The binder covered a patch of strands and adjoining loops on a DUF1934 domain-containing protein, where nonpolar side chains lay among glutamines and acidic residues. All structures here were generated by computer and all binding effects were predicted from them, with nothing measured.

Target sequence: MLQKITIMLTNTIQQADTTEVFTFDEPGTLSVINDHTYLRFTETAPVKTPVTVKINPDHTLMITRNGQSKLQLTLNPTIPTVTHYHTPLGVINMTVQTDQTIIHLDQGIIWARYTLYQGDDLVGQYTFDLNFK

Starting binder, 76 residues: RTAREIDDDDEEKLKRIAKKHGLSYDDVITLQLELMEEGQVALLYPRVNEDVEGVTDEVLREIRIATIQMYLKVFQ

A model of the two together, with the target as the first chain:
Amino acid sequence: MLQKITIMLTNTIQQADTTEVFTFDEPGTLSVINDHTYLRFTETAPVKTPVTVKINPDHTLMITRNGQSKLQLTLNPTIPTVTHYHTPLGVINMTVQTDQTIIHLDQGIIWARYTLYQGDDLVGQYTFDLNFK
Amino acid sequence: RTAREIDDDDEEKLKRIAKKHGLSYDDVITLQLELMEEGQVALLYPRVNEDVEGVTDEVLREIRIATIQMYLKVFQ
Repeated sequence: MLQKITIMLTNTIQQADTTEVFTFDEPGTLSVINDHTYLRFTETAPVKTPVTVKINPDHTLMITRNGQSKLQLTLNPTIPTVTHYHTPLGVINMTVQTDQTIIHLDQGIIWARYTLYQGDDLVGQYTFDLNFK
Repeated sequence: RTAREIDDDDEEKLKRIAKKHGLSYDDVITLQLELMEEGQVALLYPRVNEDVEGVTDEVLREIRIATIQMYLKVFQ
């Protein structure tokens, strides 16, 4: 079932001493297939980037940003995961440590905080704060 | 413009590395470009061929991480 929704997303990016915040209010779609929920929309800043958010029945969250580069994050608060970040500089492999997720689909809430590492090196901390209606 | 311009925040990351390690900003940019040209940004233990005084494994690691951070902001 395809449903048109409105996405309000705030991305908070904390890298070294800096914090940047990007906020979007965009149209999107929601669909449910075999108990998996899919949200699709386009982030407009800093660059235009198509995004798919997949919520599994076990509440594992997958965020796919498919712009000029492709980043696919699996967010699982119980076990670290790996992302293969495809860039013009090559494939950068990073560990994704999911610090917390809060998912209430009946209230339109998808919230996650995660940390990225390359090897043992901290890359940054990120907050994905999505509300839809 | 074919790529997003480096913002003031990204430039400050490189300037802080230069100041922290007693390097010029131009030296840090040169090292960053070499890491990018040699495909060293994806490596955990990058090495460069440039003869830059004061270059340590820590300097190269910090430049590599800063470069990844910049890409995550632009091409995320």

Most starting contacts came from the binder's second helix. Each variant was made by editing the template, meaning the best binder so far.

Scoring of arginine 61 to glutamate placed its predicted binding below the template's. Arg61, on the second helix, had formed a salt bridge with target Asp121. The variant could not be placed reliably, plausibly because two acids now faced each other.

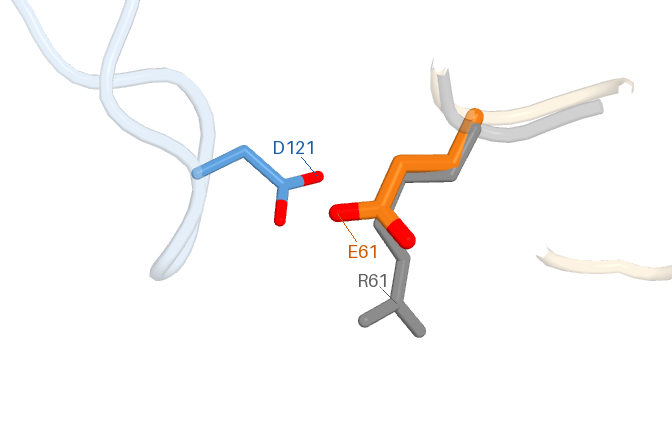
Arginine 61 to glutamate beside target Asp121, with the old side chain gray, the new one orange and target residues blue. Each close-up shows one of several predicted models, with close polar atoms joined by dashes; the text goes by what most predictions agree on, which may be fewer bonds.

For lysine 13 to leucine with isoleucine 68 to tyrosine, the computed verdict was unfavorable. Binder Lys13 had only grazed the target, while Ile68 rested against target Ile92. No dependable pose emerged; tyrosine may have been too bulky, though either edit could have been responsible.

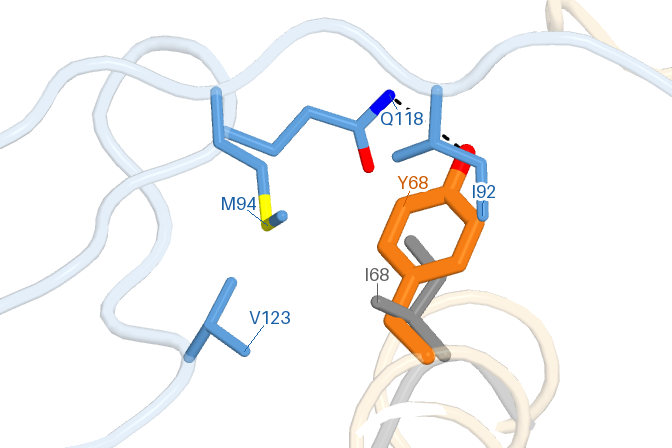
Isoleucine 68 to tyrosine among target Ile92, Met94, Gln118 and Val123.

Glutamine 32 to lysine had a favorable predicted effect and gave the new template. Neither side chain at this first-strand position touched the target consistently, so direct contacts did not explain the gain. Elsewhere, binder Arg1 acquired a salt bridge to target Glu20 and contact with Phe22, and binder Ile6 met target Pro46.

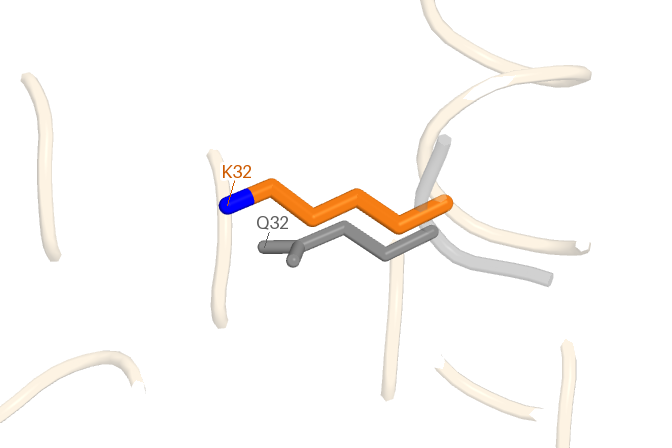
Glutamine 32 to lysine, with no target residue near enough to draw.

The variant with glutamine 69 to arginine and tyrosine 71 to leucine was dropped, with weaker modelled binding. On the second helix, Arg69 added a hydrogen bond to the backbone of target Leu122, and Leu71 added packing against target Tyr85 and Thr87. However, binder Val41 and Ala42 lost their backbone hydrogen bonds to target Gln118, and Val41 left target Leu89, perhaps outweighing those gains.

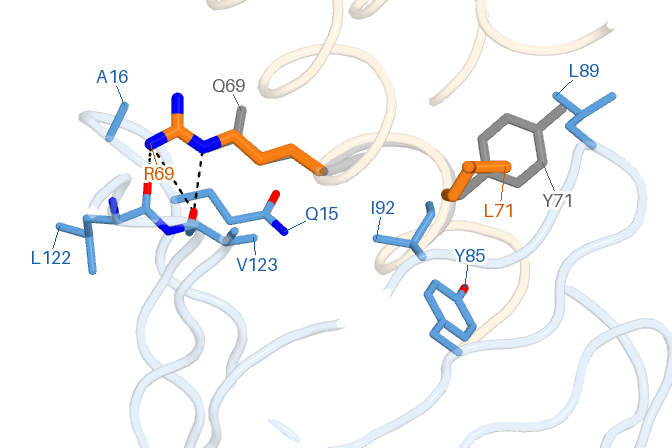
Glutamine 69 to arginine and tyrosine 71 to leucine, with target Gln15, Tyr85, Leu89, Leu122 and Val123.

Aspartate 9 to lysine with leucine 72 to asparagine fell below the template in the predictions, without a reliable pose. Binder Asp9 had sat near the like charge of target Glu20, and Leu72 against target Tyr85, Met94 and Leu116. Putting an amide into that nonpolar cluster probably cost more than any relief of repulsion returned.

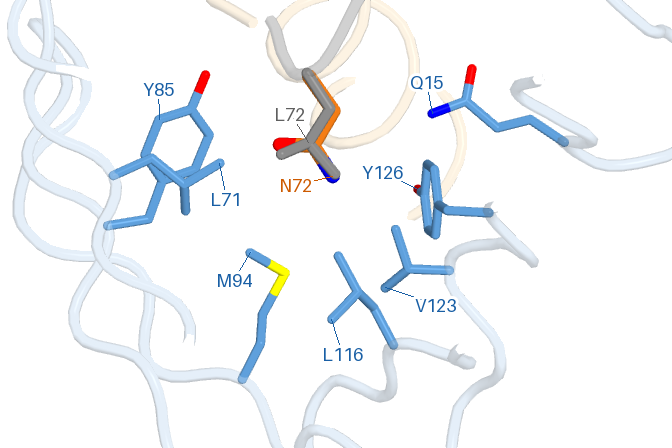
Leucine 72 to asparagine among target Tyr85, Met94 and Leu116.

For leucine 43 to glutamine, lysine 73 to glutamate and phenylalanine 75 to methionine, the computed verdict was strongly unfavorable. Binder Leu43 had made little contact, but Lys73 had lain against target Ile13, Gln15 and Glu20, and Phe75 against target Gln68 and Ser69. The pose became uncertain, with repulsion from Glu20 and loss of the aromatic ring both possible causes.

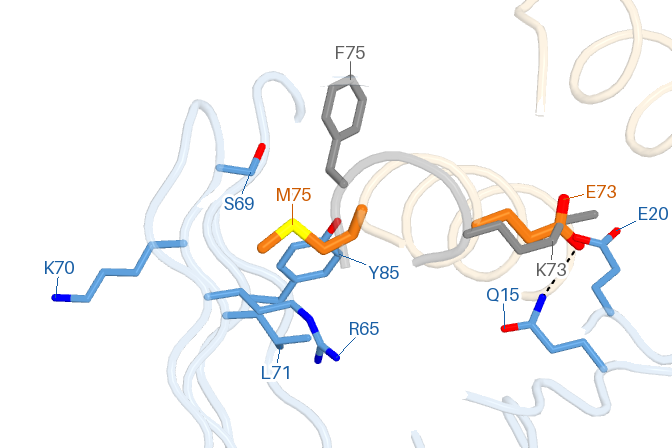
Lysine 73 to glutamate and phenylalanine 75 to methionine, with target Gln15, Glu20, Ser69 and Tyr85.

The predicted effect of valine 41 to aspartate was a large loss. This loop valine had touched target Leu89 and hydrogen-bonded through its backbone to target Gln118. The variant found no convincing placement, suggesting that a charge was poorly tolerated beside the leucine.

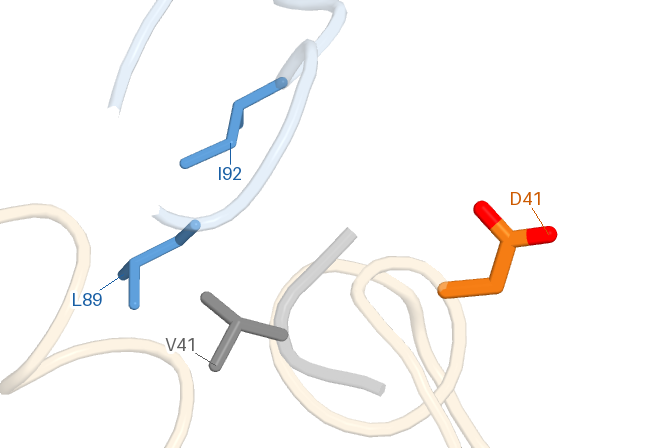
Valine 41 to aspartate, overlaid on the earlier pose, near target Leu89 and Ile92.

The variant with leucine 43 to tyrosine and tyrosine 71 to leucine became the template, expected to bind better. Tyr43, on the second strand, reached target Pro88. Binder Leu71 kept the backbone hydrogen bond to target Tyr85 and spread its packing from Leu89 to Tyr85 and Thr87. Binder Met36 and Glu37 engaged target Gln68, while the contacts gained earlier by Arg1 and Ile6 lapsed. Since Leu71 had also appeared in a losing pair, its value may have depended on its partner.

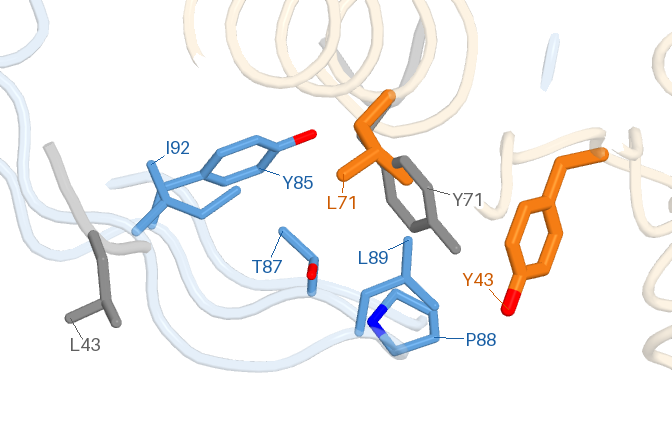
Leucine 43 to tyrosine and tyrosine 71 to leucine, with target Tyr85, Thr87, Pro88 and Leu89.

Scoring put lysine 13 to glycine with arginine 64 to lysine far below the template in predicted binding. Binder Arg64 had hydrogen-bonded to target Gln118 and formed a salt bridge with Asp121; the variant had no trustworthy pose. Lysine kept the charge but perhaps could not serve both partners, and glycine may have loosened the first helix.

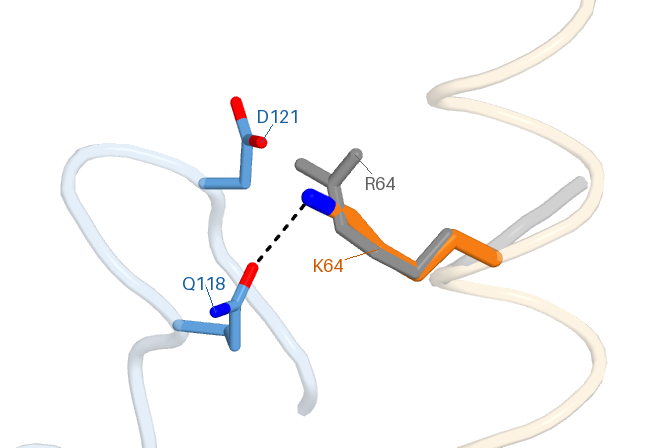
Arginine 64 to lysine beside target Gln118 and Asp121.

For isoleucine 6 to phenylalanine, the computed verdict was unfavorable. The first-helix isoleucine had lacked a stable contact, whereas the ring reached target Pro46. The pose shifted, restoring binder Arg1's salt bridge but separating Met36 and Glu37 from target Gln68, apparently a poor exchange.

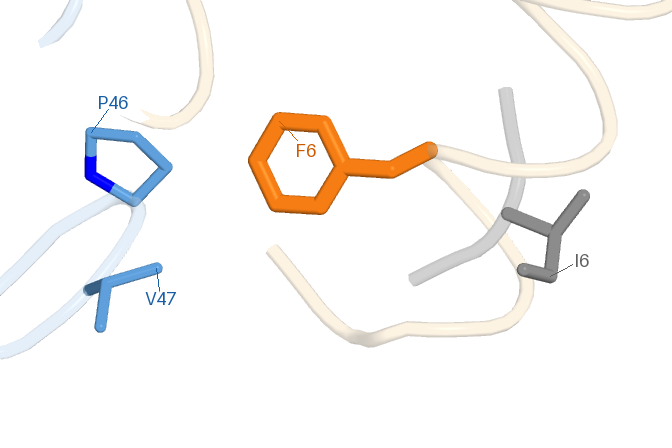
Isoleucine 6 to phenylalanine near target Pro46 and Val47.

Arginine 1 to tyrosine with leucine 72 to glutamate had a strongly unfavorable predicted effect. Binder Arg1 had only brushed the target in this template, while Leu72 nestled against target Tyr85 and Leu116. Burying an acid there seemed the likelier reason that no clear pose remained.

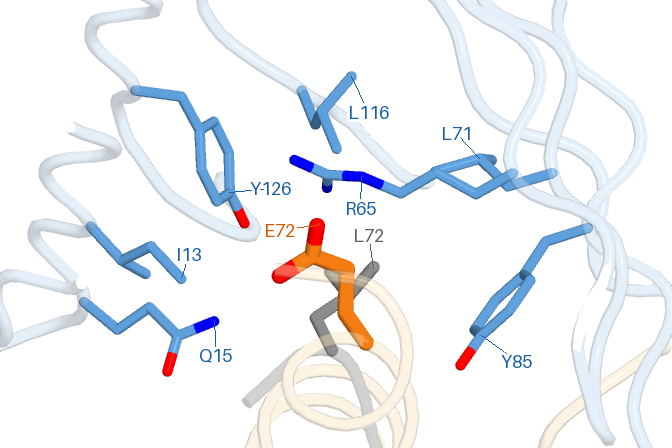
Leucine 72 to glutamate among target Ile13, Tyr85, Leu116 and Tyr126.

The variant with isoleucine 6 to phenylalanine, proline 46 to leucine and glutamine 69 to arginine was kept as the template, with better modelled binding. Binder Leu46 reached target Leu89, as did its second-strand neighbor Leu44, where the proline had made no lasting contact. Arg69 again added a bond to the backbone of target Leu122, while Phe6 found no regular partner. Binder Val41 replaced Met36 and Glu37 at target Gln68, and Tyr43 left target Pro88. Leu46 was the only previously untested edit, but its contribution was not isolated.

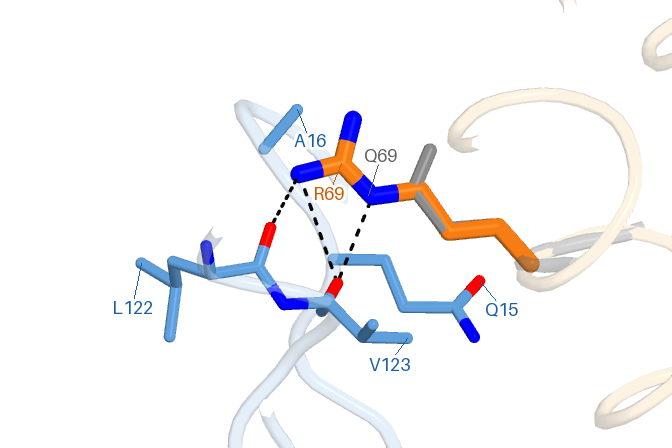
Glutamine 69 to arginine with target Gln15, Ala16, Leu122 and Val123.

Lysine 13 to leucine with arginine 64 to phenylalanine landed far below the template in the predictions. Binder Lys13 had been peripheral, but Arg64 had donated a hydrogen bond to target Gln118, which a phenyl ring could not replace. That may explain the unresolved pose, although every variant at position 64 also changed position 13.

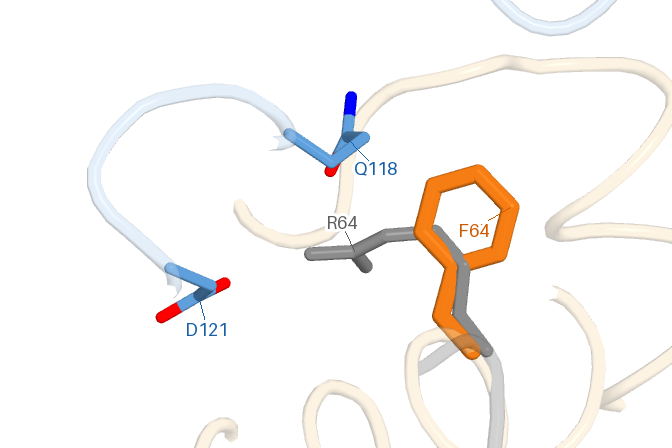
Arginine 64 to phenylalanine beside target Gln118 and Asp121.

For aspartate 10 to histidine with methionine 36 to aspartate, the computed verdict was strongly favorable, and both entered the template. Neither position, in the first helix and a loop respectively, held a consistent target contact before or after, leaving the size of the gain unexplained. Elsewhere, binder Arg1 took over from Lys73 in a salt bridge to target Glu20, and binder Phe6 settled against the same glutamate.

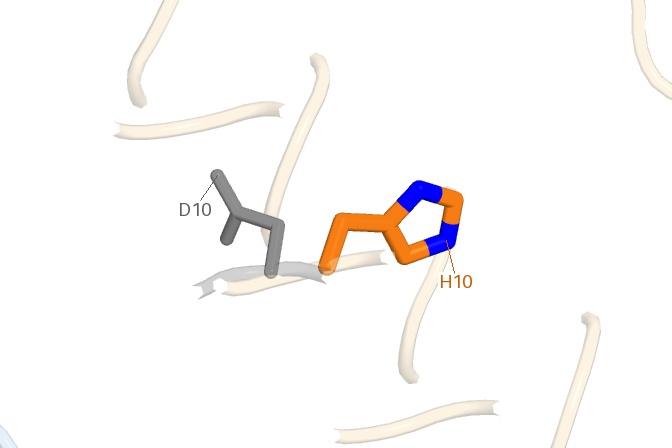
Aspartate 10 to histidine, with no target residue close enough to show.

The predicted effect of leucine 44 to methionine was about neutral, and the template stayed. Both side chains lay against target Pro88 and Leu89, suggesting that this spot accepted either of two similarly sized nonpolar groups.

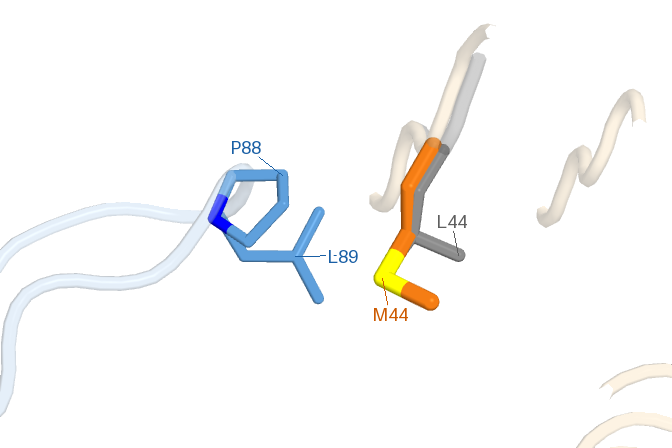
Leucine 44 to methionine beside target Pro88 and Leu89.

The variant with phenylalanine 6 to leucine, leucine 72 to lysine and glutamine 76 to serine was dropped, expected to bind far worse. Binder Phe6 had touched target Glu20, Phe22 and Pro46, and the terminal Gln76 had hydrogen-bonded to target Asn11 and the backbone of Ala45. No credible pose survived. Shortening those side chains may have contributed, as may placing a charge where Leu72 had met target Tyr85 and Leu116.

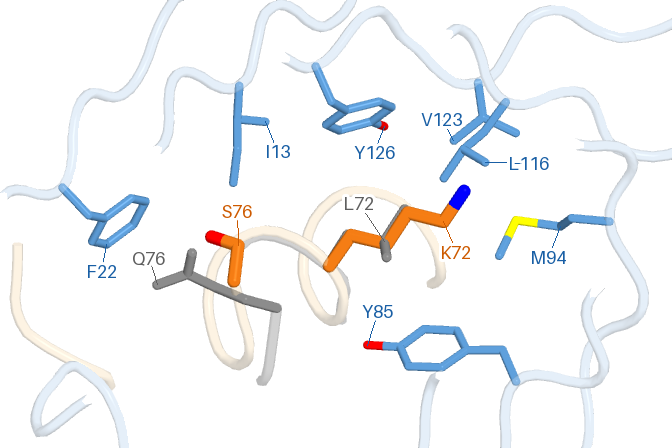
Glutamine 76 to serine and leucine 72 to lysine, overlaid on the earlier pose, with target Phe22, Tyr85 and Leu116.

The best design was the template that added His10 and Asp36 to the earlier Phe6, Lys32, Tyr43, Leu46, Arg69 and Leu71. Its predicted binding was far better than the starting binder's, and its interface was modelled with confidence.

Final binder: RTAREFDDDHEEKLKRIAKKHGLSYDDVITLKLELDEEGQVAYLYLRVNEDVEGVTDEVLREIRIATIRMLLKVFQ

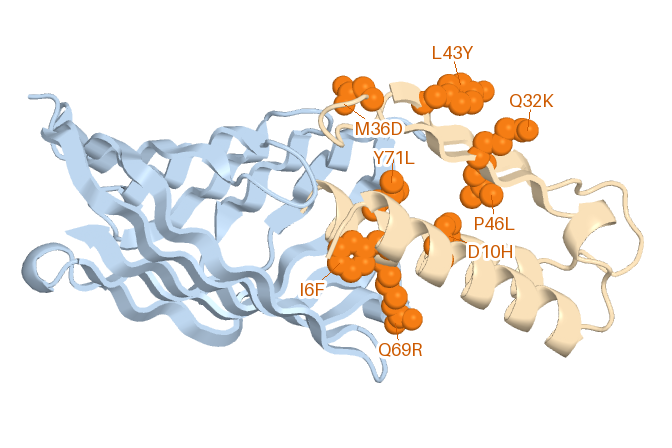
The final complex, with the target pale blue, the binder pale orange and side chains changed from the start as orange spheres.

Overall, the predictions favored a binder whose second helix combined nonpolar packing with basic side chains. Leu72 met target Tyr85 and Leu116, flanked by the nonpolar Ile68, Leu71 and Phe75. Binder Arg61 and Arg64 paired with target Asp121, Arg69 bonded to the target backbone, and binder Arg1 and Lys73 lay against target Glu20. The second strand offered leucine or methionine at 44 and leucine at 46 to target Leu89. The predictions disfavored acids at binder positions 41 and 61, each tested alone. With less certainty, because other edits came along, they also disfavored polar or charged residues at 72, tyrosine at 68, glutamate at 73 and the replacement of Arg64.